The target was protease synthase and sporulation negative regulatory protein PAI 1, from Bacteroidota, possibly a single domain of it.

Target sequence: MVTIQRVQHSEADTLLAFSKKTFYEFFDHLNEPANMEAYSSVAFTPQRIRSELSNPNSEFYFAMLDNEVVGYLKLNFNDAQTEFKDTNAIEVERIYVSGEHHGKRIGKQLMDFALDIARAKQLEYVWLGVWEHNDKAMGFYERYGFEICGSHEFMLGDDLQTDLLMKKMLV

Starting minibinder sequence: MEKFDYERFKELVQAIKDDDSPETRQALKNYARDYLSQFNLTAGEIRQYQYFLYFLYKILLSQN

All structures and binding effects described here were predicted by computation, and none was measured.

## Step 1: Arg33Lys

Arg33Lys: no predicted change in binding. In the binder's second helix, Arg33 had rested against the target's Trp131 and His133 and hydrogen-bonded to the histidine. Lysine kept the packing without the hydrogen bond, which suggested that the bond added little. The starting design remained the parent sequence, meaning the best design so far and the basis for the next edit.

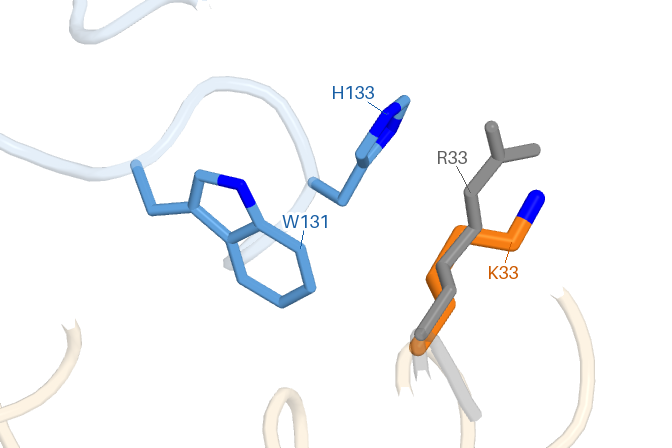
Arg33Lys beside the target's Trp131 and His133, with the old side chain in gray, the new one in orange and target residues in blue. Each close-up shows one of several predicted models, with close polar atoms joined by dashes; the discussion ignores those that don't recur across predictions.

## Step 2: Gly44Arg

Computed Gly44Arg against the parent sequence; the outcome was positive for binding. Gly44, near the start of the binder's third helix, had only grazed the target's Glu93. Arginine lay against that glutamate and formed a salt bridge with it. Elsewhere, the backbone of binder Thr42 gained a hydrogen bond to target Tyr141, while binder Leu56 lost touch with target Asn35.

A long, positive side chain beside an acidic residue was a plausible source of the gain, and replacing glycine may also have steadied the helix. Arg44 was carried forward.

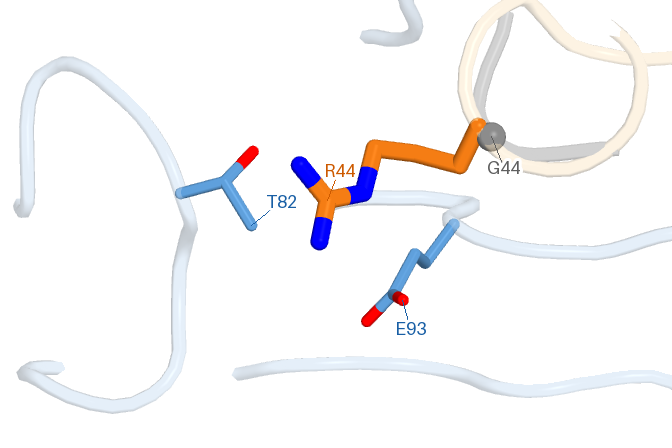
Gly44Arg with the target's Thr82 and Glu93.

## Step 3: Leu36Ala and Phe52Tyr

Bottom line on Leu36Ala with Phe52Tyr: much poorer predicted binding. In the second helix, Ala36 still reached the target's Trp131, though with less side chain to offer than leucine. In the third, Phe52 had sat among the target's Phe23, Phe27, Leu30, Met36 and Tyr39. Tyrosine kept most of these neighbors but exchanged Leu30 for Asn31. The backbone hydrogen bond from binder Thr42 to target Tyr141 also disappeared.

A hydroxyl can be costly in such an oily pocket, and so can shrinking a leucine that covers a tryptophan. Either could have caused the drop, and the pair was discarded.

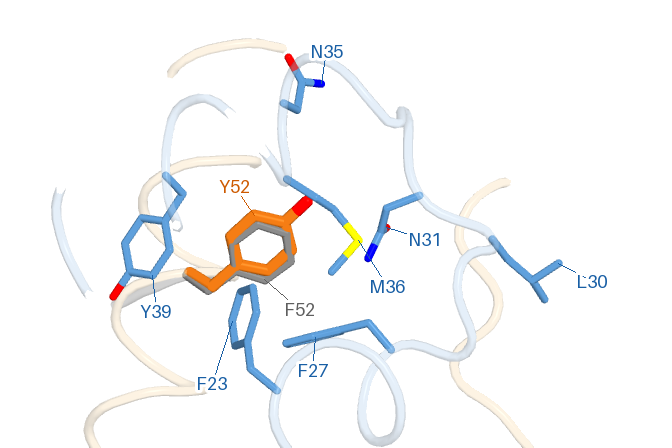
Phe52Tyr among the target's Phe23, Phe27, Leu30, Asn31, Met36 and Tyr39.

## Step 4: Lys29Tyr

The Lys29Tyr change seemed to hurt predicted binding. Lys29, in the binder's second helix, had formed a salt bridge with Asp159 in a target strand. Tyrosine still leaned on the aspartate and found a hydrogen bond to target His133, while binder Arg44 came against target Arg94. The new hydrogen bond apparently did not make up for the lost charge pair. Lys29 stayed.

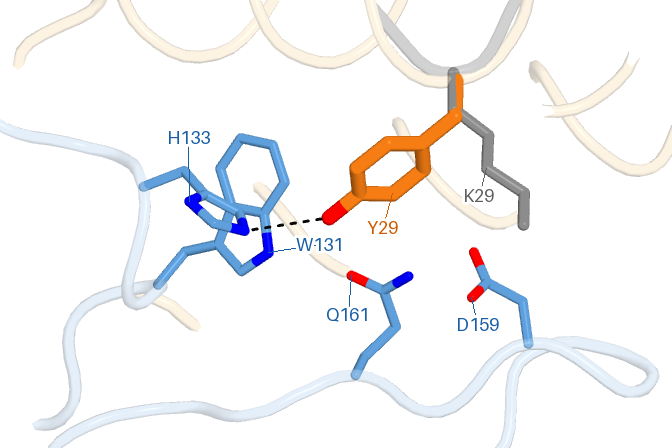
Lys29Tyr near the target's Trp131, His133, Asp159 and Gln161.

## Step 5: Phe4Thr and Arg44Met

Phe4Thr with Arg44Met: predicted to be a far worse binder. Phe4, in the binder's opening loop, had covered the target's Phe27 and Leu30 and made a backbone hydrogen bond to His29. Threonine held no lasting contact. Met44 still lay against target Glu93 but could not form a salt bridge.

Binder Asp5 and Tyr6 picked up contacts with target His29 and Asn31, respectively. However, binder Asn40 left target Phe140, binder Phe52 left target Leu30, and the bond between binder Thr42 and target Tyr141 was lost. An aromatic contact and a charge pair had gone together, so their shares in the decline could not be separated. Neither edit was kept.

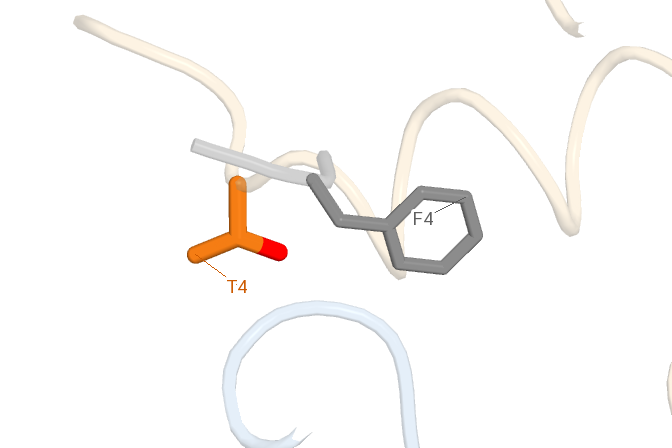
Phe4Thr with the old binder overlaid on the new pose, and no target residue near enough to be drawn.

## Step 6: Ala32Gln and Arg33Ile

Computed Ala32Gln with Arg33Ile against the parent sequence; binding came out ahead. Both sat in the second helix. Ala32 had made no consistent contact, and glutamine just brushed the target's Trp131. Ile33 lay against target Trp131 and His133, as arginine had in this parent. Binder Lys29 no longer packed against target Asp159.

A compact hydrophobic side chain may have suited those rings better than a flexible, charged one, which would also fit lysine's lack of effect. The contacts changed little, though, and neither edit was tested alone. Both entered the parent sequence.

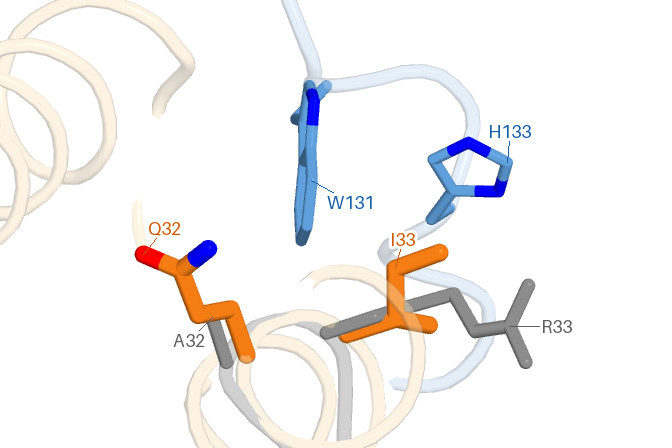
Ala32Gln and Arg33Ile beside the target's Trp131 and His133.

## Step 7: Arg47Tyr

Bottom line on Arg47Tyr: poorer computed binding. From the third helix, Arg47 had both rested on the target's Phe154 and formed a salt bridge with Asp163. Tyrosine preserved only the Phe154 contact, and binder Tyr51 slipped off target Leu156. Arginine probably suited this spot because it could serve an aromatic neighbor and an acidic one at once. It was retained.

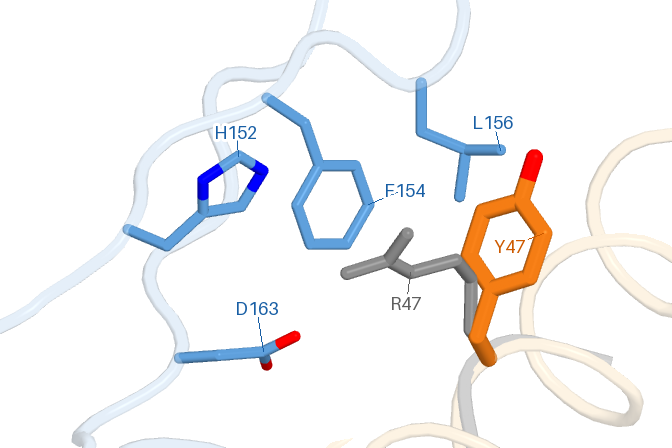
Arg47Tyr with the target's His152, Phe154, Leu156 and Asp163.

## Step 8: Met1Arg

The Met1Arg change seemed to do nothing for predicted binding. At the binder's N-terminus, methionine had skimmed the target's His102, and arginine skimmed Gly99 instead. Neither engaged the target firmly, so the position appeared to matter little. The parent sequence was unchanged.

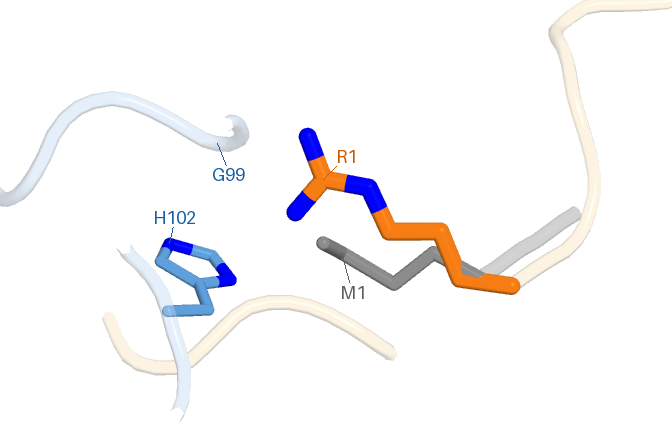
Met1Arg near the target's Gly99 and His102.

## Step 9: Tyr54Leu

Tyr54Leu: no change in modelled binding. Leucine took over tyrosine's contacts from the third helix to the target's Leu156 and Gly157, and binder Gln50 also settled against Leu156. This patch seemed to accept nonpolar bulk without needing a ring or a hydroxyl. With nothing gained, Tyr54 stayed.

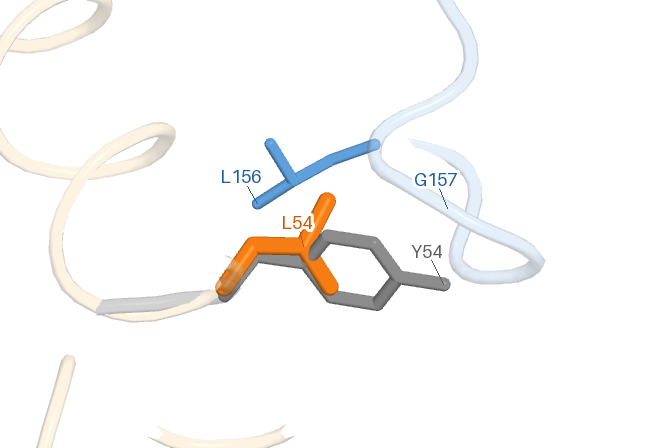
Tyr54Leu against the target's Leu156 and Gly157.

## Step 10: Thr42Tyr

Computed Thr42Tyr against the parent sequence; the outcome was strongly negative for binding. Thr42, in the loop leading into the third helix, had packed against the target's Glu93 and hydrogen-bonded to its backbone. Its own backbone had bonded to target Tyr141. Tyrosine lost all of this and lay against target Tyr96.

The disturbance spread to binder Leu41, which lost its packing on target Phe26 and Tyr96 and its backbone bond to Tyr141. New hydrogen bonds formed from binder Ala43 to target Tyr141 and from binder Arg44 to target Thr82 and Glu93, but evidently did not compensate. The ring was probably too large for a place where threonine fitted closely against the target's strand. The edit was dropped.

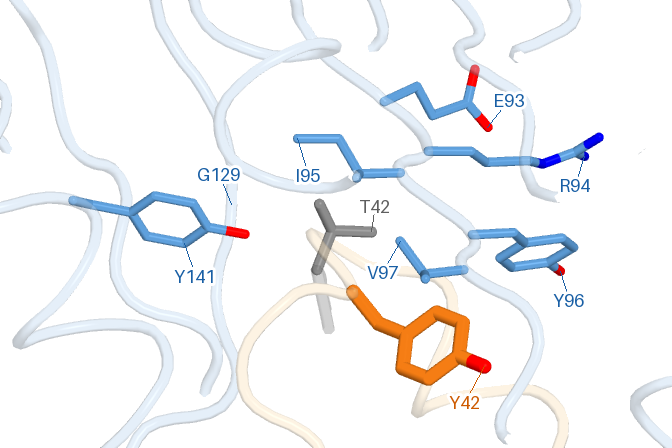
Thr42Tyr among the target's Glu93, Arg94, Tyr96, Gly129 and Tyr141.

## Step 11: Leu36Met

Bottom line on Leu36Met: predicted binding was unaffected. Methionine kept leucine's contact from the second helix to the target's Trp131 and also reached Phe26. Hydrophobic side chains of similar size seemed interchangeable here, although this did not settle whether alanine had been harmful in step 3. Leu36 remained.

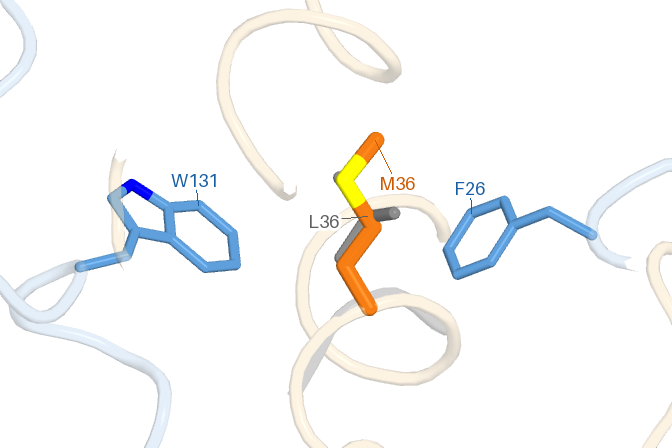
Leu36Met with the target's Phe26 and Trp131.

## Step 12: Tyr49Ala

The Tyr49Ala change seemed to leave predicted binding where it was. Tyr49, in the third helix, had touched the target's Phe23, Phe26 and Phe27. Alanine lost Phe23 but still met the others, and binder Gln48 gained a hydrogen bond to target Tyr39. Despite its aromatic surroundings, the ring appeared dispensable, perhaps because the helix lay close enough for a methyl group to make contact. The edit was not adopted.

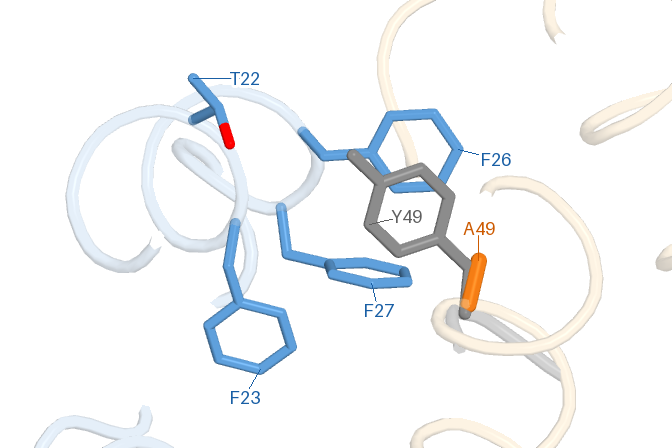
Tyr49Ala facing the target's Thr22, Phe23, Phe26 and Phe27.

## Step 13: Phe4Tyr

Phe4Tyr: no change in computed binding. In the opening loop, tyrosine kept the backbone hydrogen bond to the target's His29 and the packing on Leu30, but gave up Phe27. Binder Tyr6 gained a hydrogen bond to target Glu32. Meanwhile, binder Tyr35 lost its bond to the backbone of target Phe26, binder Leu41 left that same residue, and binder Tyr49 left target Phe23. The contacts did not explain why these losses cost so little. Phe4 was kept.

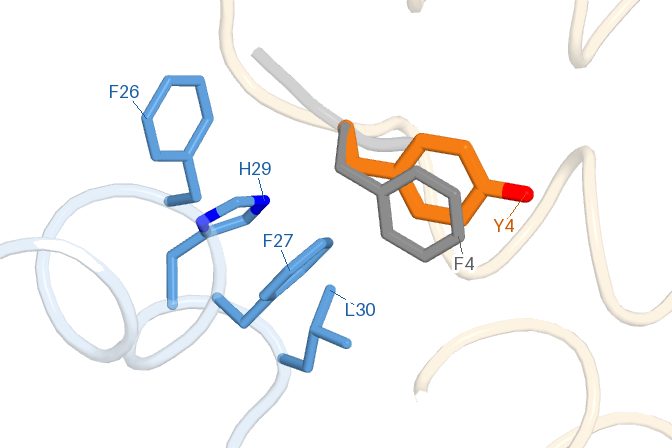
Phe4Tyr near the target's Phe26, Phe27, His29 and Leu30.

## Step 14: Tyr49Pro

Computed Tyr49Pro against the parent sequence; the outcome was flat for binding. Like alanine, proline touched the target's Phe26 and Phe27 but not Phe23. Binder Lys3 and Tyr6 gained hydrogen bonds to target His29 and Glu32, respectively, and binder Glu45 met target Tyr72.

The result again suggested that a small nonpolar side chain was enough here. Proline usually strains a helix, however, so its tolerance in a model deserved caution. Tyr49 stayed.

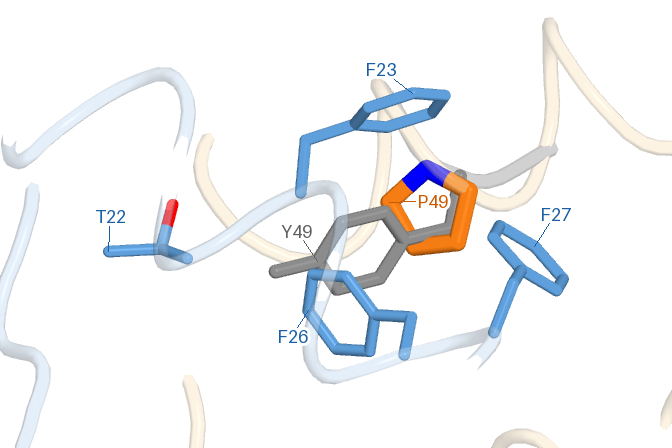
Tyr49Pro facing the target's Thr22, Phe23, Phe26 and Phe27.

## Step 15: Asn40Ile

Bottom line on Asn40Ile: improved predicted binding. In the loop between the binder's second and third helices, Asn40 had touched only the target's Phe140. Isoleucine spread across Lys136, Ala137 and Phe140 on the same target helix, and binder Met1 settled against target His102.

A lysine's aliphatic stem, an alanine and a phenyl ring make a largely nonpolar surface, which isoleucine probably matched better than a polar amide did. Ile40 joined the parent sequence.

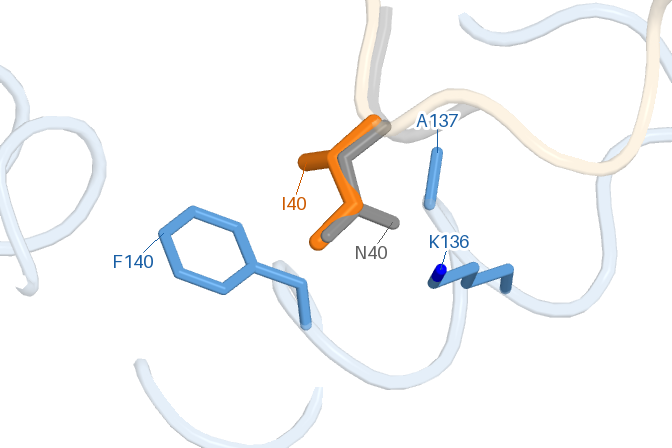
Asn40Ile against the target's Lys136, Ala137 and Phe140.

## Step 16: Ala43Tyr

The Ala43Tyr change seemed to weaken modelled binding. Ala43, at the start of the third helix, had nestled against the target's Gly129, Val130 and Asp163, with a backbone-to-backbone hydrogen bond to Gly129. Tyrosine kept all of these and added a hydrogen bond to target Thr82, but binder Arg44 now sat near the like charge of target Arg94. That repulsion, or crowding by the ring, may have outweighed the new bond. Ala43 was retained.

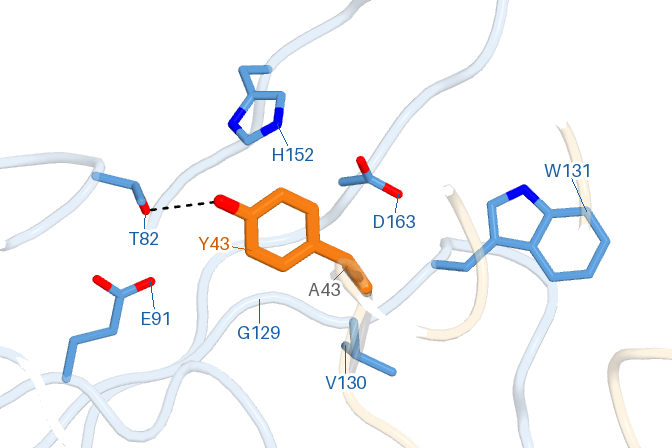
Ala43Tyr among the target's Thr82, Gly129, Val130, Trp131 and Asp163.

## Step 17: Tyr6Ile

Tyr6Ile: predicted to bind about as well as the parent sequence. From the binder's first helix, isoleucine touched the target's Leu30 and Glu32, as tyrosine had. Binder Lys10 gained a salt bridge with Glu32, while binder Phe4 lost target Phe27. These shifts may have offset each other, and the edit was not carried forward.

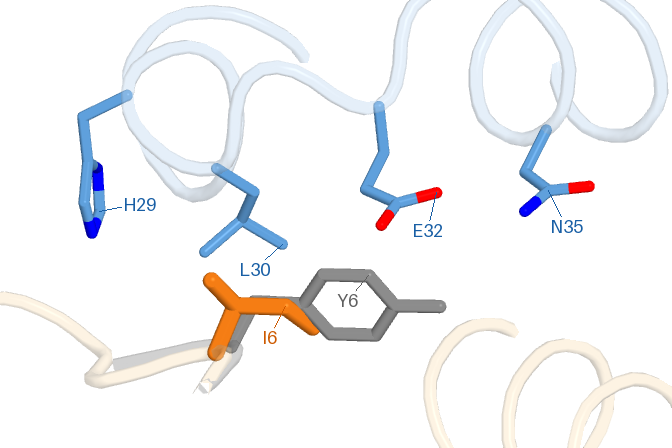
Tyr6Ile near the target's His29, Leu30, Glu32 and Asn35.

## Step 18: Tyr6Met

Computed Tyr6Met against the parent sequence; binding came out level. Methionine also lay against the target's Leu30 and Glu32, and the salt bridge from binder Lys10 to Glu32 appeared again. This time no contact was lost, so the bridge itself probably added little. Position 6 seemed to accept various sizeable side chains, and Tyr6 stayed.

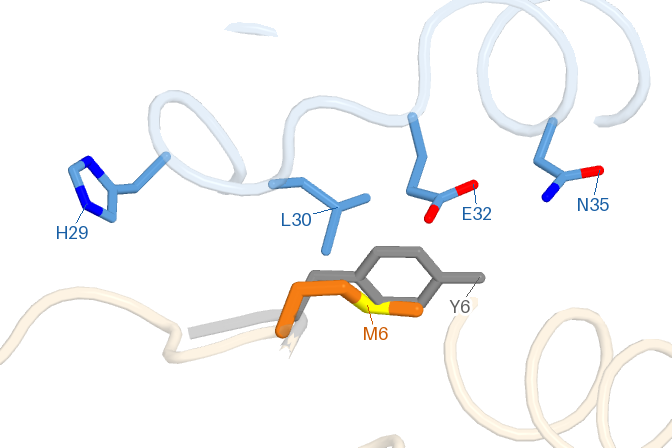
Tyr6Met near the target's His29, Leu30, Glu32 and Asn35.

## Final design

The best design came from step 15 and carried Ala32Gln, Arg33Ile, Asn40Ile and Gly44Arg. It was predicted to bind far better than the starting design, with a confidently modelled interface.

Final sequence: MEKFDYERFKELVQAIKDDDSPETRQALKNYQIDYLSQFILTAREIRQYQYFLYFLYKILLSQN

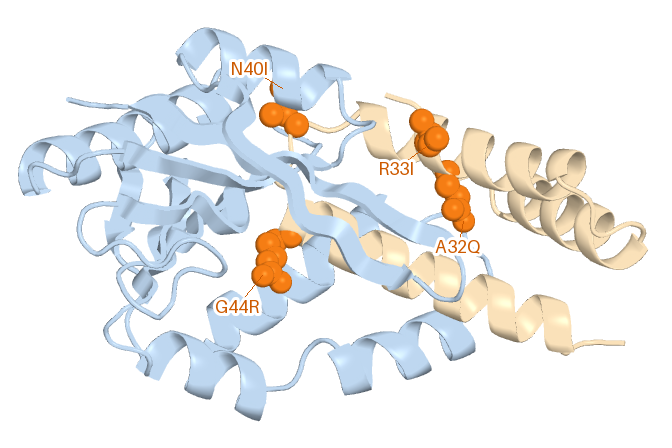
The whole final complex, with the target in pale blue, the binder in pale orange and side chains that differ from the start as orange spheres.

## What the target wants from a binder

The predictions favored a close fit where the binder's loop entered its third helix. This meant hydrophobic Ile40 on the target's Lys136, Ala137 and Phe140, small polar Thr42 at the backbone of target Glu93, and compact Ala43 against target Gly129. They also favored positive side chains facing the target's acids: Lys29 at Asp159, Arg47 at Asp163 and Arg44 at Glu93. In the final model, Arg44 kept its packing but not its salt bridge, so charge may not have been its whole contribution.

Nonpolar contacts supplied much of the rest. Binder Ile33, adopted together with Gln32, covered target Trp131 alongside Leu36, where methionine also served. Binder Phe52 filled the pocket around target Phe23, Phe27 and Tyr39, and an aromatic residue at binder position 4 covered target Leu30. Shrinking position 4 or 36, or adding a hydroxyl at 52, looked risky, though each was tested only as part of a pair.

Binder positions 1, 6, 49 and 54 tolerated the replacements tried. The predictions argued most clearly against bulky rings at positions 42 and 43, and against giving up the positive charge at 29 or 47, even where the replacement made a new hydrogen bond or kept its packing.